The target is an archaeal acylphosphatase: MVSKKIIVSGRVQGVFYRRFVYNYAIKLGLKGYVKNLVNGDVEIVVQGETSKINELIKECRKGPNGAYVENIELSEFEEKVFASFEIRY

The starting binder is a nanobody, numbered sequentially along its chain: DVQLQASGGGSVQAGGSLRLSCVASQNTSSFNGMGWYRQVPGSQRERVALIIGDRTFYAGSVEGRFTISRDNAKNSIYLQMNNLKPEDSAVYYCRAALGRLYWGQGTQVTVSS

Predicted starting complex, target first:
């Protein structure tokens, strides 16, 4: 059980990226959130099994049609228990 | 590590043009993406333009006025800024992606009315 913060840079807003992340996170049993940042990046906070988080990261590099991922940055996230995975606006 | 040097800022009257340059310490074709960002005091940096492969993307506020381009022979990207407005005044930064994000030094653009 780990928590990670994932910052995705590129053409990733306005292309249904958050919905794409949400769908995979639900499928993988992960908790946390995804939101657009003011600077154009997408922030993902994810909590769950390391192997499932790694699967999500692989899908995030692909992104949905219309997205062009330039970089993914991983960092540790402050421990907070999440009950669900949500899209934040 | 990658080093980026931005230049070409300055003062110009509204309606004028400026061209920013960003020179990389390695061939720009190796980057996953490059772009221009700007920041006014008290705000976060906002994306202005992005180039990934052959594709370009622009903030709505600059669409049709700004053009990003790349010259791999000179390890450079450029931002041609036409029909400048006072709200375009900011410090402009270039950024490159290669495994992580690299930022250049800022260059000040000031547009007077």
């Amino acid at each position: 059980m780990v928590s990670k913060k994932i910052i995705v840079s590129g053409r990733v807003q306005g292309v249904f990226y958050r919905r794409f992340v949400y769908n995979y996170a639900i499928k993988l049993g992960l908790k946390g959130y995804v939101k657009n940042l003011v600077n154009g990046d997408v922030e993902i906070v994810v909590q769950g099994e390391t192997s499932k988080i790694n699967e999500l990261i692989k899908e995030c590099r692909k992104g949905p049609n219309g997205a062009y991922v330039e970089n993914i940055e991983l960092s540790e996230f402050e421990e907070k228990v999440f009950a669900s995975f949500e899209i934040r606006y | 590590d990658v080093q980026l040097q931005a230049s070409g800022g300055g003062s110009v009257q509204a309606g004028g043009s400026l061209r920013l340059s960003c020179v990389a310490s390695q061939n720009t074709s190796s980057f996953n993406g490059m772009g221009w960002y700007r920041q006014v005091p008290g705000s976060q940096r906002e994306r202005v333009a992005l180039i990934i492969g052959d594709r370009t993307f622009y903030a709505g506020s600059v669409e049709g006025r700004f053009t990003i381009s790349r010259d791999n022979a000179k390890n450079s990207i450029y931002l041609q800024m036409n029909n400048l407005k006072p709200e375009d005044s900011a410090v402009y930064y270039c950024r490159a992606a290669l495994g992580r994000l690299y930022w250049g030094q800022g260059t000040q653009v000031t547009v007077s009315s």

The structures and outcomes described here are computed predictions, and none has been verified by measurement.

## Mutant 1

Problem: Evaluate how I52→W, in the binder's CDR2, affects binding compared with the reference (the best design so far, here the starting nanobody).

Solution: It probably underperforms the reference by a wide margin. I52 rests against the target's Y68, whereas the mutant cannot be placed reliably on the target. The larger indole may be hard to accommodate among these particular neighbours, but without a trustworthy structure that is a guess. I52 stays.

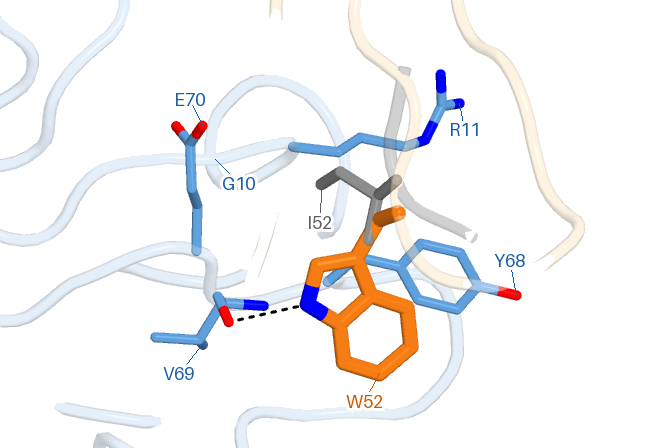
Binder mutation I52→W near the target's G10, R11, Y68 and E70, with the old side chain gray, the new one orange and target residues blue. Throughout, dashed lines are the polar contacts of just the one model drawn; the text counts only contacts that most of the models share.

## Mutant 2

Problem: Does G33→D, in CDR1, sacrifice binding strength?

Solution: Yes, much of the predicted strength is lost. G33 only grazes the target's E70, and the mutant has no dependable binding mode. Aspartate would bring a negative charge near that glutamate and restrict a flexible backbone, either of which could be responsible. G33 stays.

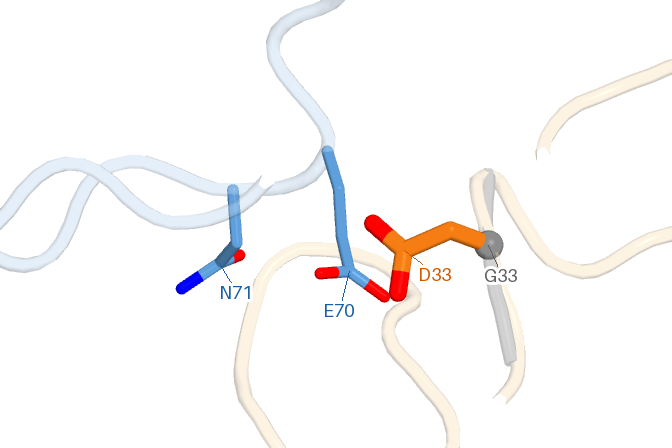
G33→D laid onto the earlier design's pose, beside the target's E70 and N71.

## Mutant 3

Problem: Comment on whether A97→K, in CDR3, favours or disfavours binding to the target.

Solution: It is predicted to disfavour binding strongly. A97 lies against the target's E70, so lysine might seem a natural charge partner, yet the model finds no convincing complex. A space that suits a methyl group may be too tight for a long, charged chain. A97 stays.

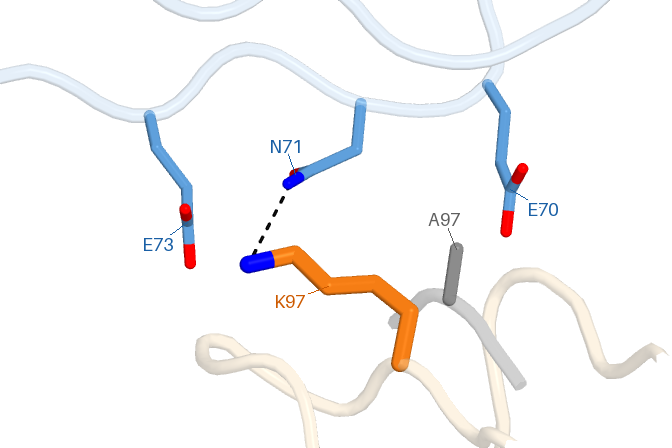
A97→K with the target's E70, N71 and E73.

## Mutant 4

Problem: Is the L98→H mutant, altered in CDR3, predicted to bind the target more strongly?

Solution: Yes, it appears to bind more strongly. Neither leucine nor histidine touches the target consistently, but the binder's R95 gains a salt bridge to the target's D41. The benefit may therefore be indirect, through the way the loop settles. This mutant becomes the reference.

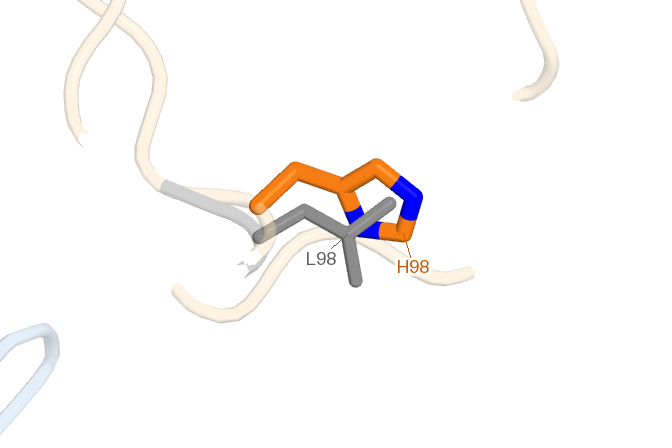
L98→H, with no target residue close enough to be drawn.

## Mutant 5

Problem: If M34→N in CDR1 and L50→N in CDR2 were adopted together, would they be worth keeping?

Solution: No, predicted binding declines steeply. In the reference, M34 brushes the target's E70 and L50 packs against its G10 and R11; the mutant's placement is uncertain. Replacing hydrophobic side chains with polar amides could weaken the interface or the nanobody's own fold, and the blame cannot be divided. Both mutations are dropped.

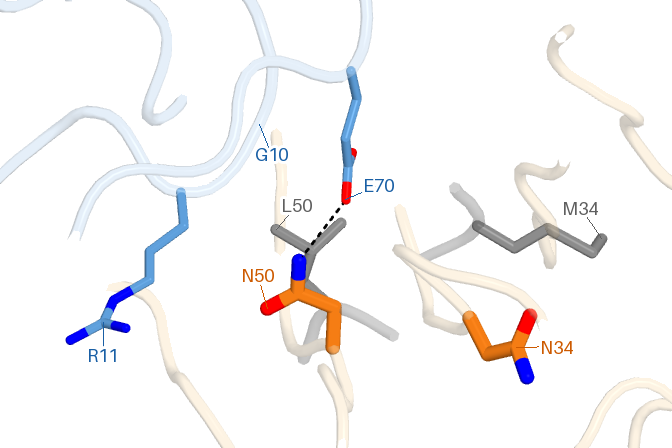
M34→N and L50→N with the target's G10, R11 and E70.

## Mutant 6

Problem: Could you check whether R100→K, in CDR3, gives the target a stronger partner than the reference?

Solution: No, the predicted partner is about equivalent. Arginine and lysine both make only glancing contact with the target's N71. Exchanging one long, positive side chain for another at the fringe of the interface seems to matter little. R100 stays.

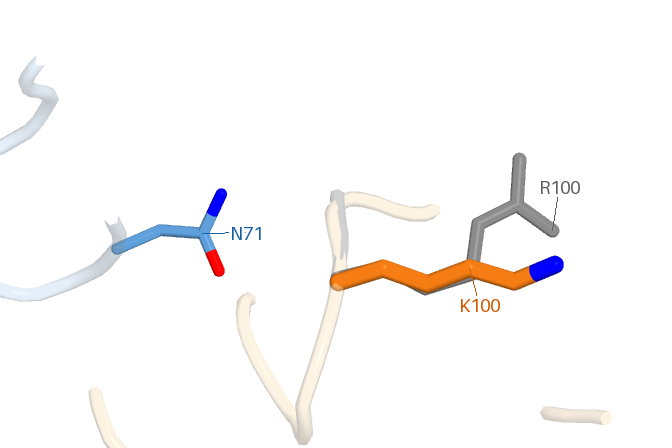
R100→K beside the target's N71.

## Mutant 7

Problem: Evaluate how I52→V with F57→P, both in CDR2, compares with the reference.

Solution: It probably falls far short. The reference covers the target's Y68 with I52 and F57, and F57 also meets the target's R11. The mutant yields no credible arrangement. Both replacements shrink the packing surface, and proline may also distort the backbone, though their effects are not separated here. Neither is kept.

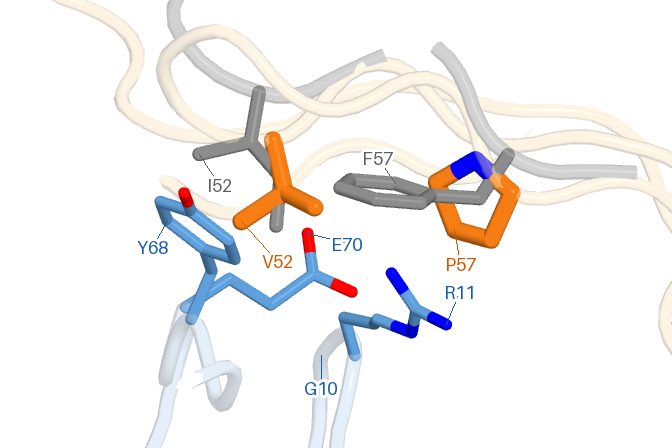
I52→V and F57→P laid onto the earlier design's pose, near the target's G10, R11, Y68 and E70.

## Mutant 8

Problem: Does L101→F, in CDR3, sacrifice binding strength?

Solution: No, predicted strength improves greatly. Leucine packs only against the target's N71, while phenylalanine reaches across I7, S9, N71 and E73 and makes a backbone hydrogen bond to E73. A broad, flat ring plausibly suits this surface of neighbouring strands.

Elsewhere in the binder, N32 gains a hydrogen bond to the target's N71, the M34 backbone bonds to E70, and I52 now touches E70, although R55 loses its hydrogen bond to Y68. The whole interface seems to reseat. This mutant, carrying H98 and F101, becomes the reference.

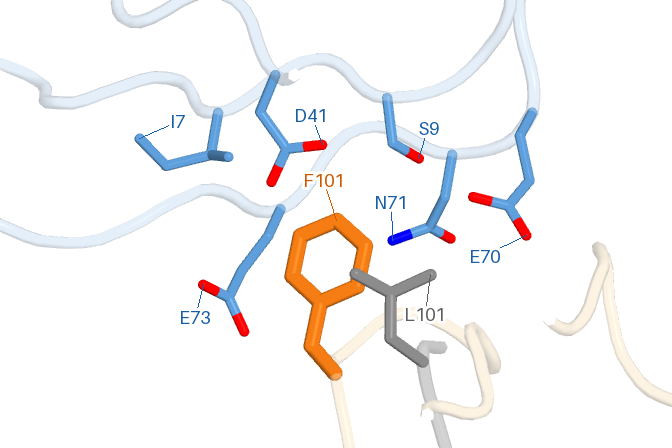
L101→F with the target's I7, S9, N71 and E73.

## Mutant 9

Problem: Comment on whether R100→K favours or disfavours binding now that F101 is present.

Solution: It is predicted to do neither. Arginine skims the target's N71 and E73, and lysine skims these and L74. The binder's R55 recovers its hydrogen bond to the target's Y68 without evident benefit. Position 100 still looks peripheral, and R100 stays.

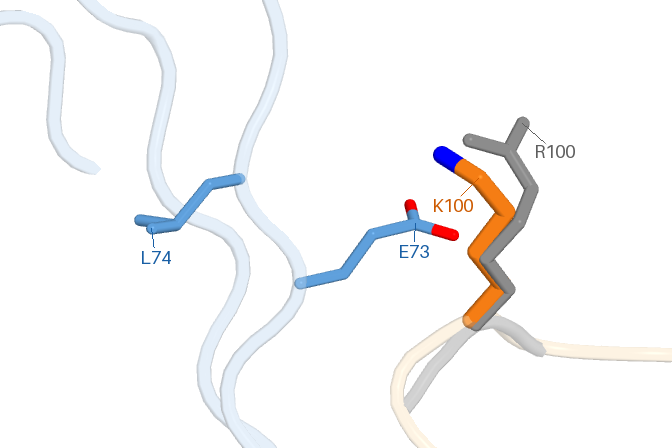
R100→K near the target's E73 and L74.

## Mutant 10

Problem: Is the N32→Y mutant, altered in CDR1, predicted to bind more strongly?

Solution: No, it appears to bind more weakly. Tyrosine keeps asparagine's packing against the target's E70 but loses its hydrogen bond to N71. New contacts from the binder's I52 to G10 and R55 to Y68 do not compensate. The compact amide probably fits its polar partner better than a long ring does. N32 stays.

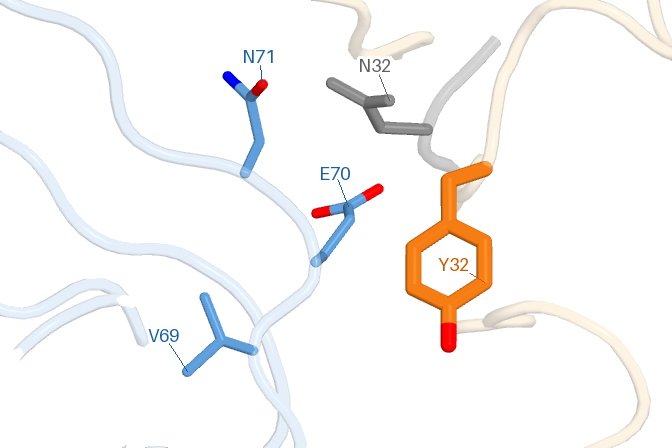
N32→Y with the target's V69, E70 and N71.

## Mutant 11

Problem: If F101→N were adopted in CDR3, would it be worth keeping for binding purposes?

Solution: No, predicted binding drops sharply. Phenylalanine spans the target's I7, S9, N71 and E73, and with asparagine the model no longer settles on a reliable complex. Although much of this patch is polar, it seems to need broad coverage that a small amide cannot supply. F101 stays.

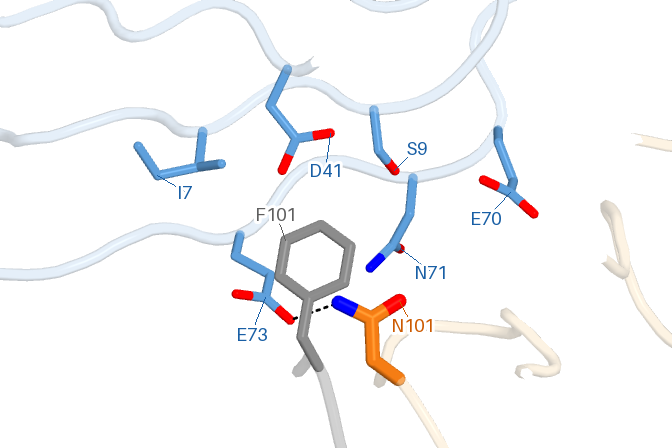
F101→N with the target's I7, S9, N71 and E73.

## Mutant 12

Problem: Could you check whether F57→W, in CDR2, gives the target a stronger partner?

Solution: No, the two are expected to be roughly equal. Either ring lies against the target's R11 and Y68. Aromatic faces generally suit both arginine and tyrosine, and the larger indole finds no additional partner. F57 stays.

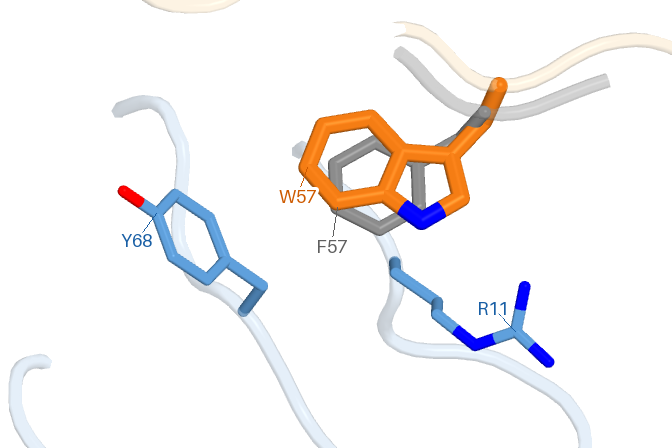
F57→W beside the target's R11 and Y68.

## Mutant 13

Problem: Evaluate how N32→H, in CDR1, affects the binder compared with the reference.

Solution: It probably underperforms the reference. Like tyrosine, histidine still packs against the target's E70 but gives up the hydrogen bond to N71. The binder's L50 gains contact with E70 and R55 bonds to Y68, without making up the difference. Hydrogen-bonding ability alone seems insufficient here without asparagine's geometry. N32 stays.

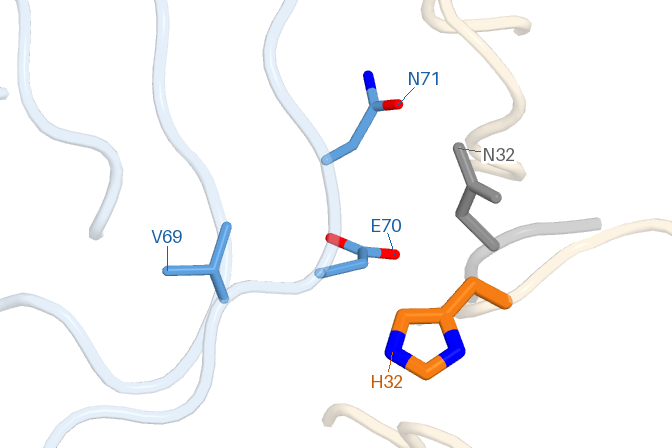
N32→H with the target's V69, E70 and N71.

## Mutant 14

Problem: Does F101→Y, in CDR3, sacrifice binding strength?

Solution: No, predicted strength is preserved. Tyrosine retains the packing on the target's I7, S9, N71 and E73 and the backbone bond to E73. It adds hydrogen bonds to S9 and N71 and to the backbone at I7, S9 and N71, while the binder's N32 stops packing on E70. The new bonds may only repay the cost of taking a hydroxyl out of water, leaving the ring as what matters. F101 stays.

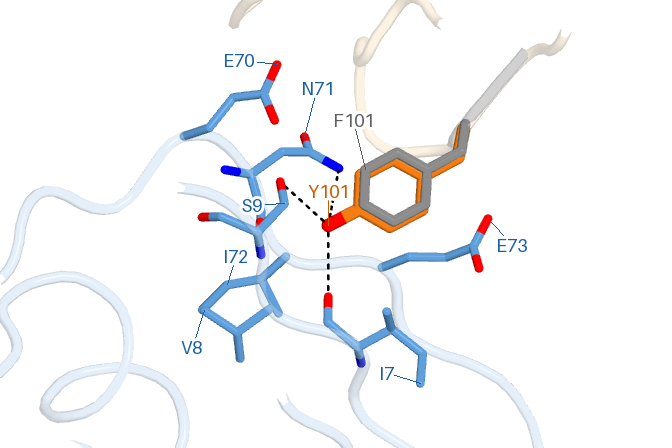
F101→Y with the target's I7, S9, N71 and E73.

## Mutant 15

Problem: Comment on whether I52→Y, in CDR2, favours or disfavours binding.

Solution: It does neither appreciably in the prediction. Tyrosine keeps isoleucine's contacts with the target's Y68 and E70, extends to G10, and hydrogen-bonds to the backbone of R11 and Y68. The binder's N32 shifts its packing from E70 to N71. A ring can evidently fit here, but the contacts do not explain why it brings no gain. I52 stays.

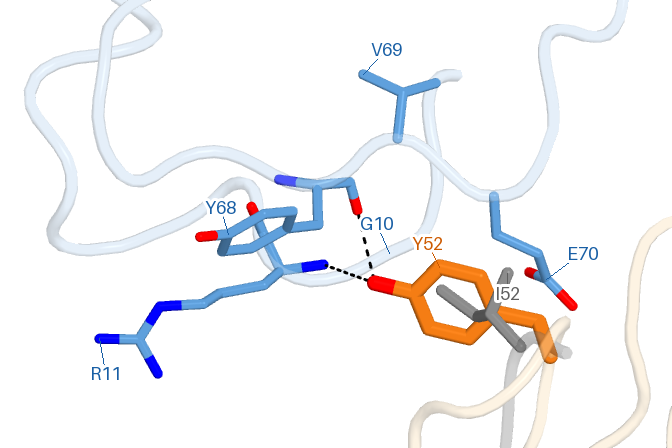
I52→Y with the target's G10, R11, Y68 and E70.

## Mutant 16

Problem: Is the mutant combining I51→V and I52→L, both in CDR2, predicted to bind more strongly?

Solution: No, it appears weaker. Position 51 has no lasting contact with the target before or after, and leucine at 52 meets the target's Y68 and E70 just as isoleucine does. The binder's N32 even gains a hydrogen bond to the E70 backbone. These contacts leave the loss unexplained, and either mutation could be responsible. Neither is kept.

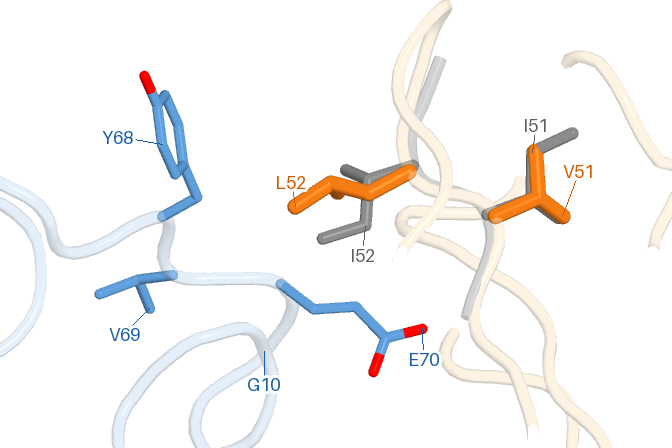
I51→V and I52→L near the target's G10, Y68, V69 and E70.

## Mutant 17

Problem: If I52→W and F57→W were adopted together in CDR2, would they be worth keeping?

Solution: Yes, predicted binding improves. W52 retains contact with the target's Y68 and E70, spreads onto G10 and R11, and hydrogen-bonds to the backbone of V69. W57 stays against R11 but leaves Y68. The binder's L50 gains packing on E70, while N32 loses it.

Alone, F57→W makes little difference to this reference, while I52→W fares very poorly in the starting design. The indole at 52 may depend on W57, on the interface formed with H98 and F101, or on both. The pair is kept, and this mutant becomes the reference.

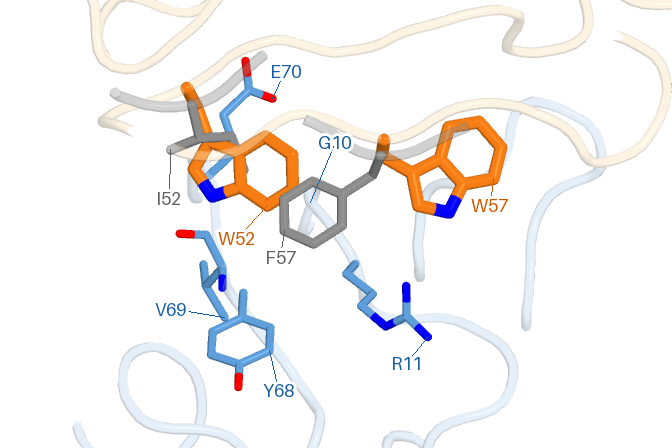
I52→W and F57→W with the target's G10, R11, Y68, V69 and E70.

## What the target wants

The best design carries I52→W, F57→W, L98→H and L101→F. Its modelled interface is confident, and it is predicted to bind far better than the starting nanobody.

Its sequence is: DVQLQASGGGSVQAGGSLRLSCVASQNTSSFNGMGWYRQVPGSQRERVALIWGDRTWYAGSVEGRFTISRDNAKNSIYLQMNNLKPEDSAVYYCRAAHGRFYWGQGTQVTVSS

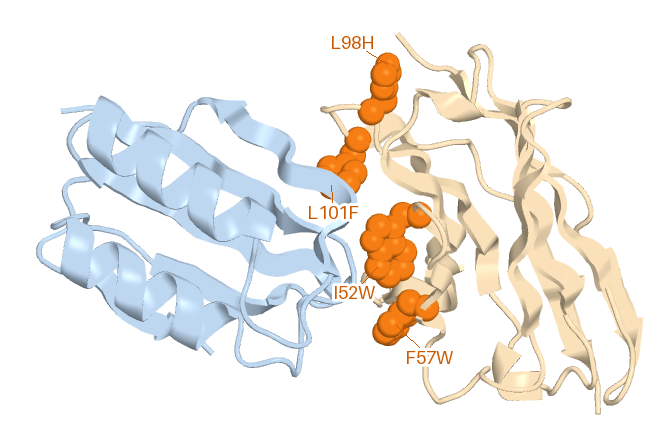
The final complex, with the target pale blue, the binder pale orange and side chains that differ from the start as orange spheres.

The predictions most clearly favour an aromatic ring at binder position 101, phenylalanine or tyrosine, covering the target's I7, S9, N71 and E73. They also favour broad packing over the target's G10, R11, Y68 and E70, supplied by the binder's L50 and paired W52 and W57.

Along the target's E70 and N71, they favour compact binder residues: asparagine at 32 for its hydrogen bond, glycine at 33 and alanine at 97. The binder's R95 pairs with the target's D41, perhaps helped by H98, while position 100 accepts arginine or lysine. In the binder's framework, Y37, Q44 and R47 meet the target's V38 to G40 loop region and G10, though none of them is varied here.

The predictions argue against aspartate at binder position 33, lysine at 97, tyrosine or histidine at 32 and asparagine at 101, and against the pairs N34 with N50, V52 with P57, and V51 with L52. Extra hydrogen bonds alone promise no gain, and a large side chain at 52 is best judged together with the rest of the design.